Side-chain recognition between a nanobody and a YwqK family antitoxin

The target is a YwqK family antitoxin from Campylobacterales, or possibly one domain of it: MLKKIVNVAMVLSVCLSIGYAKPLKECKSERDRLNGCVEQRYYDDDRRKLQVETPYKNGKINGVKKVYYESGQLSRETLFENGKANGIMKEYYESGQLSRETLFENGKTNGVVKSYYKSGQLEEEVTYENDKVNGVRKEYYESGKLKKEILYEYDRTITRKEYDESGKLIKSQQNK

The starting binder is a nanobody of 112 residues: EVQLVESGGGLVQAGGSLRLSCVASGITIGNSYMAWYRQPPGNERDWVATILGSHPYYADSVKGRFTVSRDNAKNTLYLQMNSLEPEDTATYYCWDFLSEIWGQGTLVTVSS

Predicted starting complex, target first:
Amino acid sequence: MLKKIVNVAMVLSVCLSIGYAKPLKECKSERDRLNGCVEQRYYDDDRRKLQVETPYKNGKINGVKKVYYESGQLSRETLFENGKANGIMKEYYESGQLSRETLFENGKTNGVVKSYYKSGQLEEEVTYENDKVNGVRKEYYESGKLKKEILYEYDRTITRKEYDESGKLIKSQQNK
Amino acid sequence: EVQLVESGGGLVQAGGSLRLSCVASGITIGNSYMAWYRQPPGNERDWVATILGSHPYYADSVKGRFTVSRDNAKNTLYLQMNSLEPEDTATYYCWDFLSEIWGQGTLVTVSS
Repeated sequence: MLKKIVNVAMVLSVCLSIGYAKPLKECKSERDRLNGCVEQRYYDDDRRKLQVETPYKNGKINGVKKVYYESGQLSRETLFENGKANGIMKEYYESGQLSRETLFENGKTNGVVKSYYKSGQLEEEVTYENDKVNGVRKEYYESGKLKKEILYEYDRTITRKEYDESGKLIKSQQNK
Repeated sequence: EVQLVESGGGLVQAGGSLRLSCVASGITIGNSYMAWYRQPPGNERDWVATILGSHPYYADSVKGRFTVSRDNAKNTLYLQMNSLEPEDTATYYCWDFLSEIWGQGTLVTVSS
């Protein structure tokens, strides 16, 4: 009795602190989209295989949008704020392994986009500034060794270095 | 409201080239996340290429042969397909990340 009461109080406190008590209802109207709801799209007419789950608030996409493989595995999740991607997008292989991470700011790619091999090893890092490649791009072999290092200025290649798997420089180019 | 319309498919001999177009309406494609997928006859839809901002990503089976690009002035996504092989035969679909809308597809048949 006493342990159960204490646990309930602790659970309620955590729920109140995060401001979230129950899942949003399914969207049925524009009023629902203003007040908060989830729109769902299915692979099948029988609505047994969820494909996309889109949260709404204030009439716009707001919250974590989720996309699933037909197998039911999570394929992509993206944070939206006021109708624009604004936060980290994560994409997954059907195996459940992370395949790519993308940071969006107000609907634009900004920061380092990381891509991974199915093994979980880092495959590529591309630096973006407001949807343009700006900074260093690095590509790796599955062994973890550097394969390519390319410097960009707003989508323009400035330097390029390429290495074989032993670490030997096999190409070096500078554009000006 | 939102539509993606693919075009440029057809019959081509192995080793040939085609350029597919995907014209968007009801949205501005800008520098958003867009992709090409394909569905070979009797098979599931496979990923082909993605463009994220200005940076492309390709499936291993098409690297070096296909190029994804876009023309924001024409609100159009392109897929340039070179060195086509019979295994490239499929219906090709354009896809938009934000709207989760697919086009109707355009058939590409590569004959040997």

The site lies across the target's beta strands and adjoining loops. In the starting model, binder F97 in CDR3 covers target T78, F80, M89 and F104, while binder Y33 in CDR1 hydrogen-bonds to target E91 and R100. CDR2 reaches target E124, Y128 and D155. Numbering is sequential along each chain and follows no antibody scheme.

All structures and binding outcomes here are computed predictions, not measurements. Each mutant is made from, and compared with, the parent sequence, meaning the best design so far.

The first mutant has N to S at position 31, G to H at 53 and S to L at 54. It is predicted to bind far more loosely and is discarded. In the parent, binder N31 and G53 lie by target D131, and binder S54 hydrogen-bonds to target D155. The mutant has no reliable placement, so crowding and the missing hydroxyl are only possible causes.

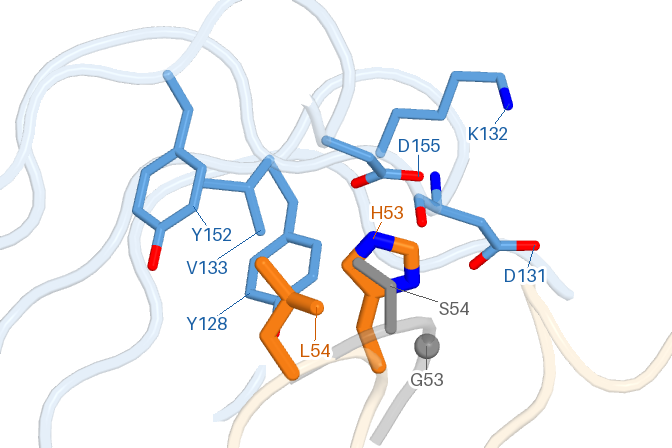
G to H at 53 and S to L at 54 near target Y128, D131 and D155, with old side chains gray, new ones orange and target residues blue. Throughout, dashed lines are the polar contacts of just the one model drawn; the text follows the consensus of the predictions, so the two can differ.

For L to W at position 52, S to F at 54 and H to S at 55, the computed change in binding is a large decrease. Binder L52 ordinarily rests against target V113, and binder H55 hydrogen-bonds to target E124. No dependable complex emerges, perhaps because CDR2 gains bulk while losing polar contacts.

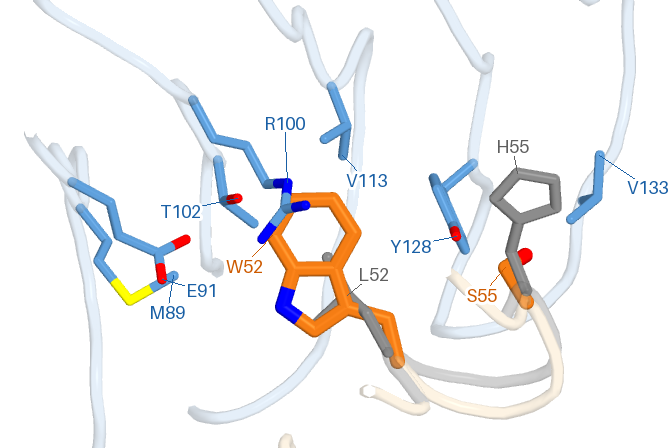
L to W at 52 and H to S at 55, with target R100, V113 and Y128.

Y to D at position 33, Y to L at 57 and E to F at 100 amount to a large predicted regression. Both original tyrosines contact target R100, and binder E100 forms a salt bridge with target R76. The new arrangement is uncertain, but an aspartate at 33 could be repelled by target E91.

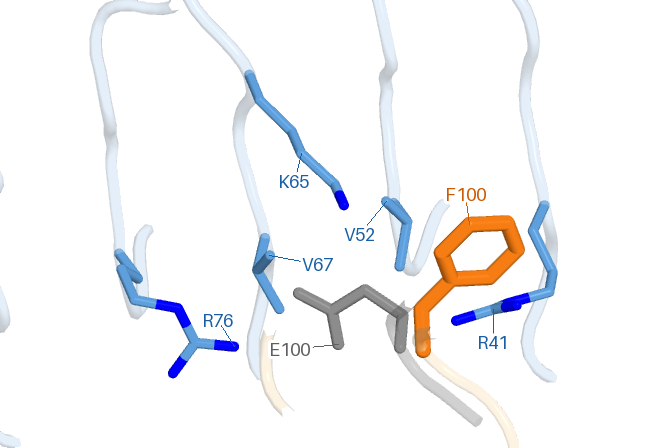
E to F at 100, with target K65, V67 and R76.

The modelled consequence of N to L at position 31 and Y to W at 57 is strengthened binding, and this mutant becomes the parent sequence. Binder L31 gives up the contact with target D131. As the nanobody shifts, its residue 57 leaves target R100 to lie against V126 and R137 and hydrogen-bond to Y128. An indole suits such a spot, offering a broad face and a hydrogen-bond donor. Binder S32 and S54 also gain hydrogen bonds to target D131, while binder H55 loses its bond to target E124. Neither substitution can be credited alone.

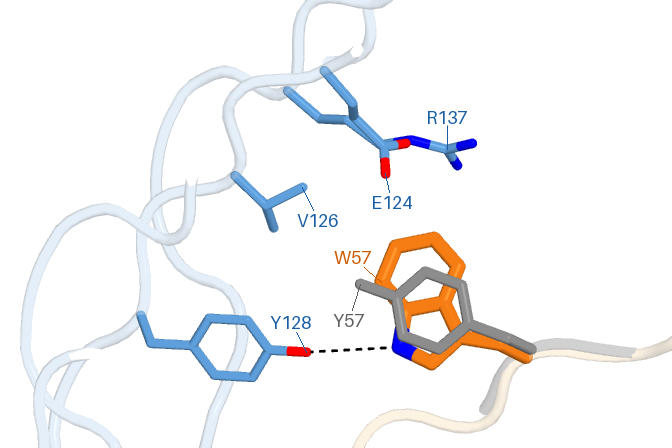
Y to W at 57, with target V126, Y128 and R137.

S to R at position 32, L to W at 52 and S to Y at 54 render the binder far less sticky in the prediction. Both parent serines hydrogen-bond to target D131, and binder L52 fits against target T109, V113 and Y128. The mutant cannot be placed with confidence; these larger side chains plausibly lack room.

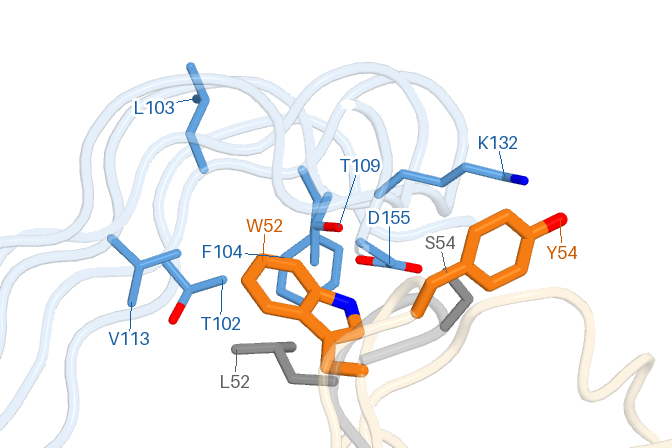
L to W at 52 and S to Y at 54, with target T109, V113 and D155.

The binder bearing Y to L at position 33 and S to Q at 54 is expected to stick far worse than the parent. Its position is unresolved, but leucine cannot reproduce the tyrosine's hydrogen bonds to target E91 and R100. Glutamine may also be too long to replace serine beside target D131 and D155.

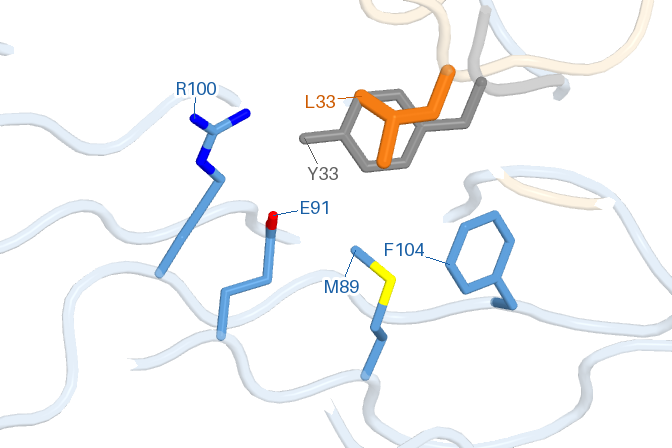
Y to L at 33, with target M89, E91, R100 and F104.

With L to H at position 31 and L to T at 52, the nanobody is predicted to bind more loosely, and the parent stands. Binder H31 gains contact with target D131 and K132 and a hydrogen bond to D155, while the shorter T52 loses target V113. The binder shifts, breaking the hydrogen bonds of its S32 and bringing its framework E44 near target E70 and E94. These losses and like charges may outweigh the histidine's new contacts.

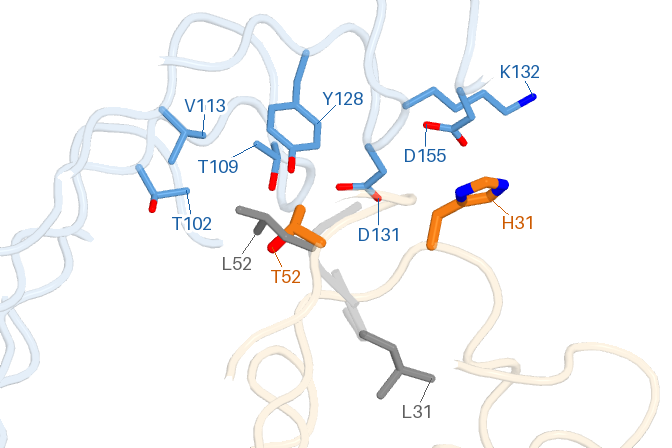
L to T at 52 and L to H at 31, with target T109, Y128, D131 and D155.

For S to T at position 54, L to W at 98 and E to K at 100, computed binding decreases sharply. In the parent, binder L98 nestles against target A85, M89 and F104, and binder E100 pairs with target R76. No trustworthy pose results, but tryptophan could overfill the hydrophobic patch, and lysine would bring positive charge to a basic region.

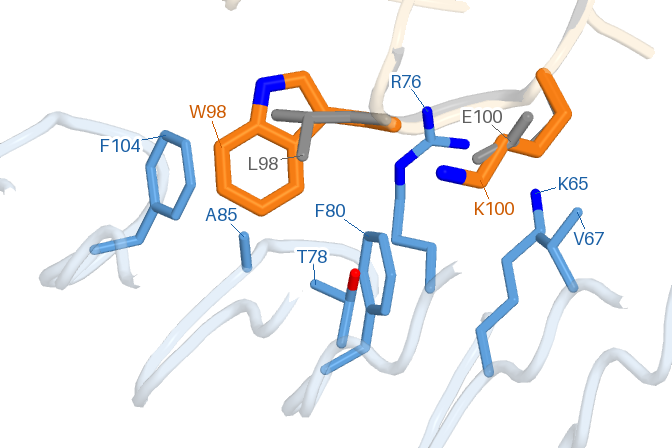
L to W at 98 and E to K at 100, with target K65, R76, A85 and F104.

S to A at position 54 with L to E at 98 is a predicted regression from the parent. Binder A54 still touches target D155 but loses the serine's hydrogen bonds. Binder E98 makes no lasting contact, consistent with the cost of burying a charge where leucine meets nonpolar residues. The nanobody shifts, and its S32 again loses its bonds to target G107 and D131.

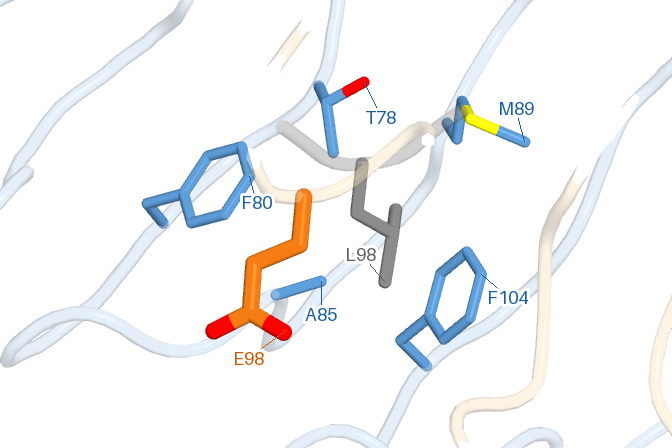
L to E at 98, with target A85, M89 and F104.

The expected consequence of G to R at position 53 and S to W at 54 is greatly weakened binding. Binder G53 only grazes target T109 and D131, yet the neighboring backbone at 54 bonds directly to that of D131. Large side chains may prevent so close an approach, although there is no reliable complex to confirm this.

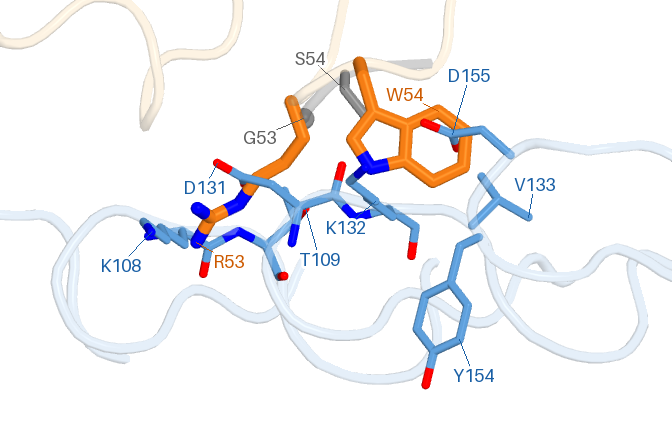
S to W at 54 and G to R at 53, with target T109, D131 and D155.

S to V at position 32 and E to Y at 100 leave the modelled binder about as sticky as the parent, which is retained. Valine trades hydrogen bonds to target G107 and D131 for contact with F104. Tyrosine gives up the salt bridge but spreads over target Q51, V52, V67 and R76. Added packing seems to offset the lost polar bonds.

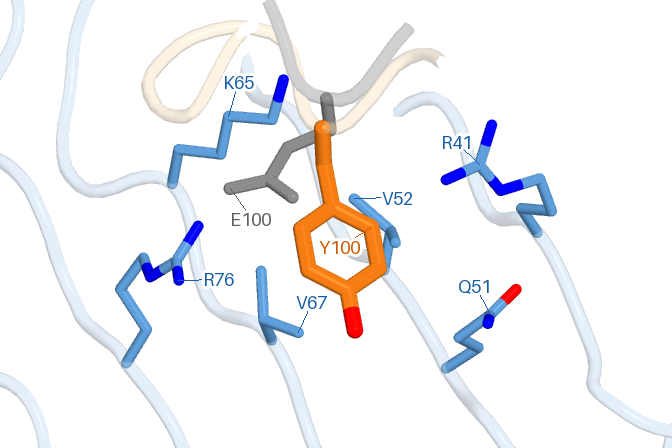
E to Y at 100, with target Q51, V52, V67 and R76.

The binder bearing S to T at position 32 and L to A at 52 is predicted to stick far worse. Alanine would cover less of target T109, V113 and Y128, and threonine's methyl group might disturb the hydrogen bonds that serine makes. With no settled pose, the size of the loss remains unexplained.

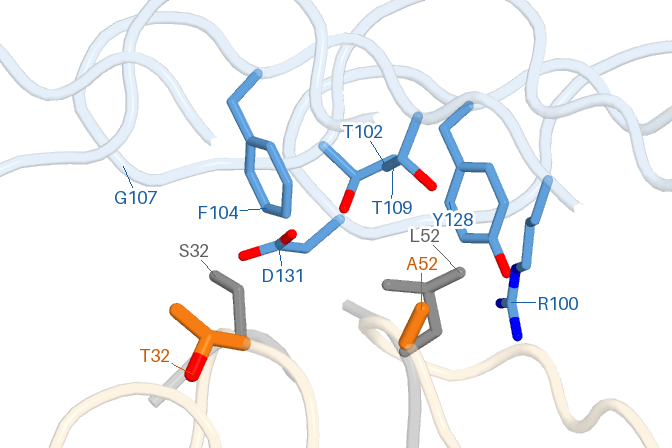
L to A at 52 and S to T at 32, with target G107, T109, Y128 and D131.

With L to H at position 31, S to G at 54 and E to D at 100, the nanobody is predicted to bind more tightly, and all three substitutions pass into the parent sequence. Binder H31 again meets target D131, K132 and D155, and binder G54 bonds to D155 through its backbone. The shorter acid at 100 pairs with target K65 in place of R76, which now hydrogen-bonds to binder framework Y37. The shifted pose again costs binder S32 its hydrogen bonds and puts binder E44 near target E70, so those features alone do not decide the outcome. Since H31 also appears in an earlier, rejected mutant, the gain probably depends on its companions.

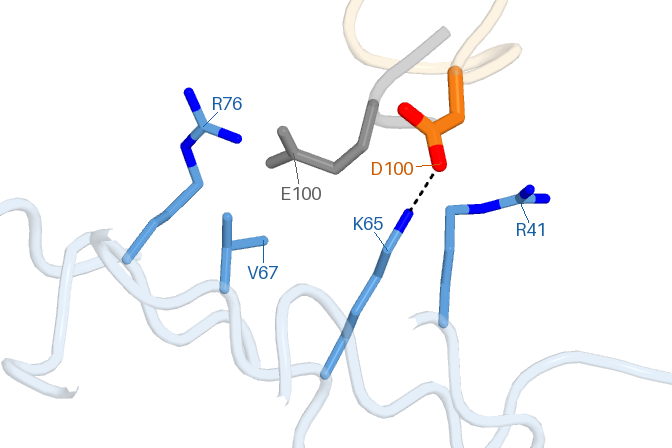
E to D at 100, with target K65 and R76.

For H to N at position 31 and W to F at 57, the computed change in binding is a steep decrease. Asparagine merely brushes target D131 and makes no bond to D155. Phenylalanine keeps contact with target R100 and V113, but loses Y128 and the hydrogen bond that tryptophan makes to E124 in this parent. Both original rings combine packing with hydrogen bonding, and either loss could matter.

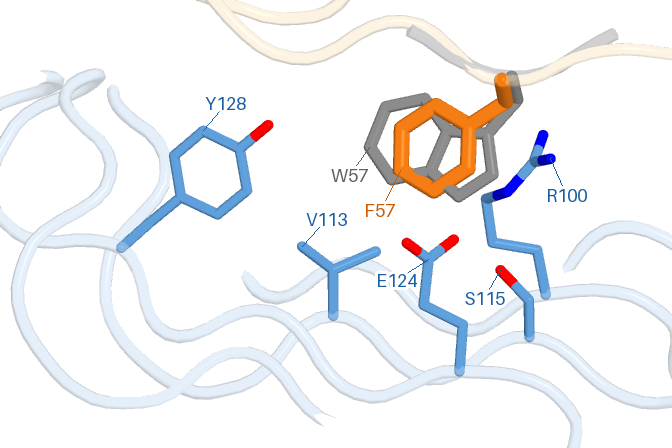
W to F at 57, with target R100, V113, E124 and Y128.

F to M at position 97 with L to D at 98 is a large predicted regression. Methionine retains target M89 and F104 but loses T78 and A85, while binder residue 98 only skims target G107 before and after. Poorer coverage of the hydrophobic patch is a likely cause, though the added charge may contribute.

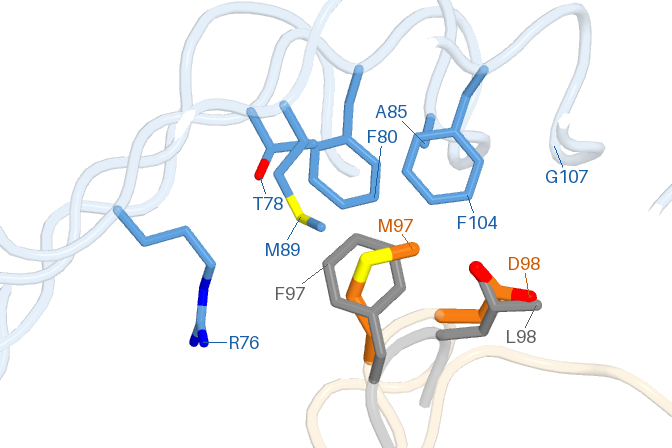
F to M at 97 and L to D at 98, with target T78, A85, M89 and F104.

The modelled consequence of L to T at position 52 and L to Q at 98 is strengthened binding, and both substitutions are carried forward. Threonine keeps the packing and backbone hydrogen bond with target Y128 and adds a hydrogen bond to T109, which is absent in the earlier T52 mutant. Binder Y33 gains contact with target T102 and F104. Binder Q98 remains at the margin near target G107, where a neutral polar group may suit solvent exposure. The two contributions cannot be separated.

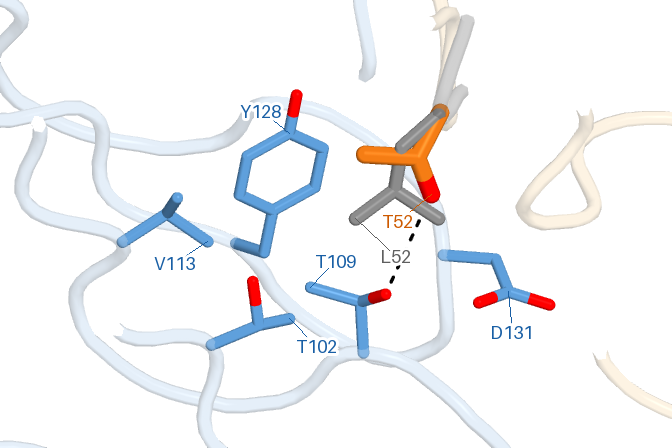
L to T at 52, with target T109, V113 and Y128.

S to V at position 32, Y to R at 33 and F to D at 97 are predicted to render the binder far less sticky. Binder S32 hardly engages the target in this parent, but the rings at 33 and 97 both cover target M89 and F104. No credible complex forms in the model, plausibly because charges replace aromatic rings over a nonpolar surface.

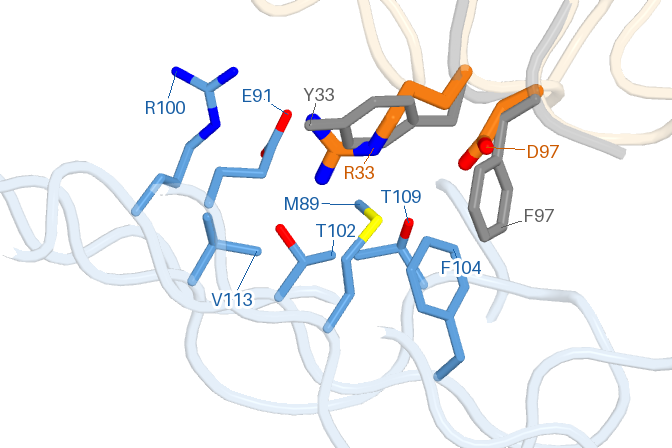
Y to R at 33 and F to D at 97, with target M89, E91, R100 and F104.

The binder bearing H to W at position 55 and Q to F at 98 is expected to stick far worse, and is not kept. In the parent, binder H55 hydrogen-bonds to target E124 and lies against V126 and R137, whereas binder Q98 is peripheral. Tryptophan may not fit the histidine's place, but the mutant's pose is too uncertain to tell.

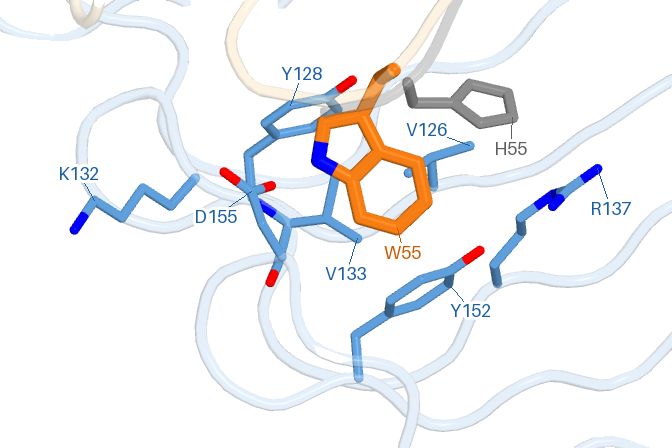
H to W at 55, with target V126, Y128 and R137.

The best design overall carries H31, T52, G54, W57, Q98 and D100, and is predicted to bind far better than the start, with a confidently modelled interface: EVQLVESGGGLVQAGGSLRLSCVASGITIGHSYMAWYRQPPGNERDWVATITGGHPWYADSVKGRFTVSRDNAKNTLYLQMNSLEPEDTATYYCWDFQSDIWGQGTLVTVSS

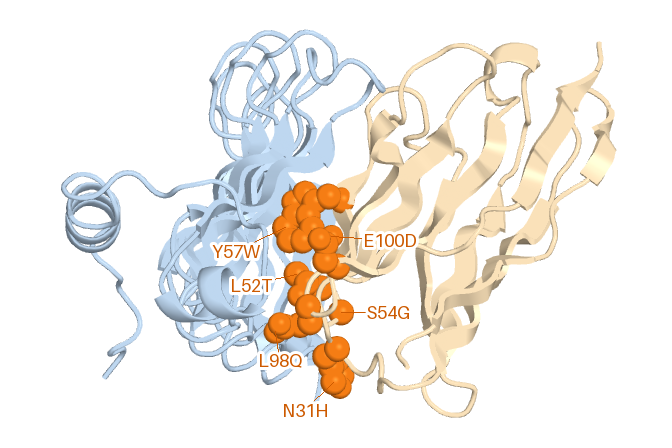
The whole final complex, with the target pale blue, the binder pale orange and side chains that differ from the start as orange spheres.

The predictions favor a binder that lays aromatic side chains across the target's strands. Binder F97 covers the hydrophobic patch around target F80, M89 and F104, and binder Y33 joins it while bonding to target E91 and R100. Binder H55 and W57 supply rings that also hydrogen-bond to target E124. Toward the target's D131 and D155, the favored combination is histidine at 31 and glycines at 53 and 54, with threonine at 52 bonding to target T109 nearby. A short acid at 100 suits target K65, although tyrosine is tolerated in one combination, and a neutral polar residue serves at 98.

The predictions disfavor mutants with bulk at binder positions 52 to 55, loss of the ring at 33 or 97, an acid or aromatic at 98, or lysine at 100. Because every mutant combines substitutions, these preferences are inferences, and each may depend on the surrounding sequence.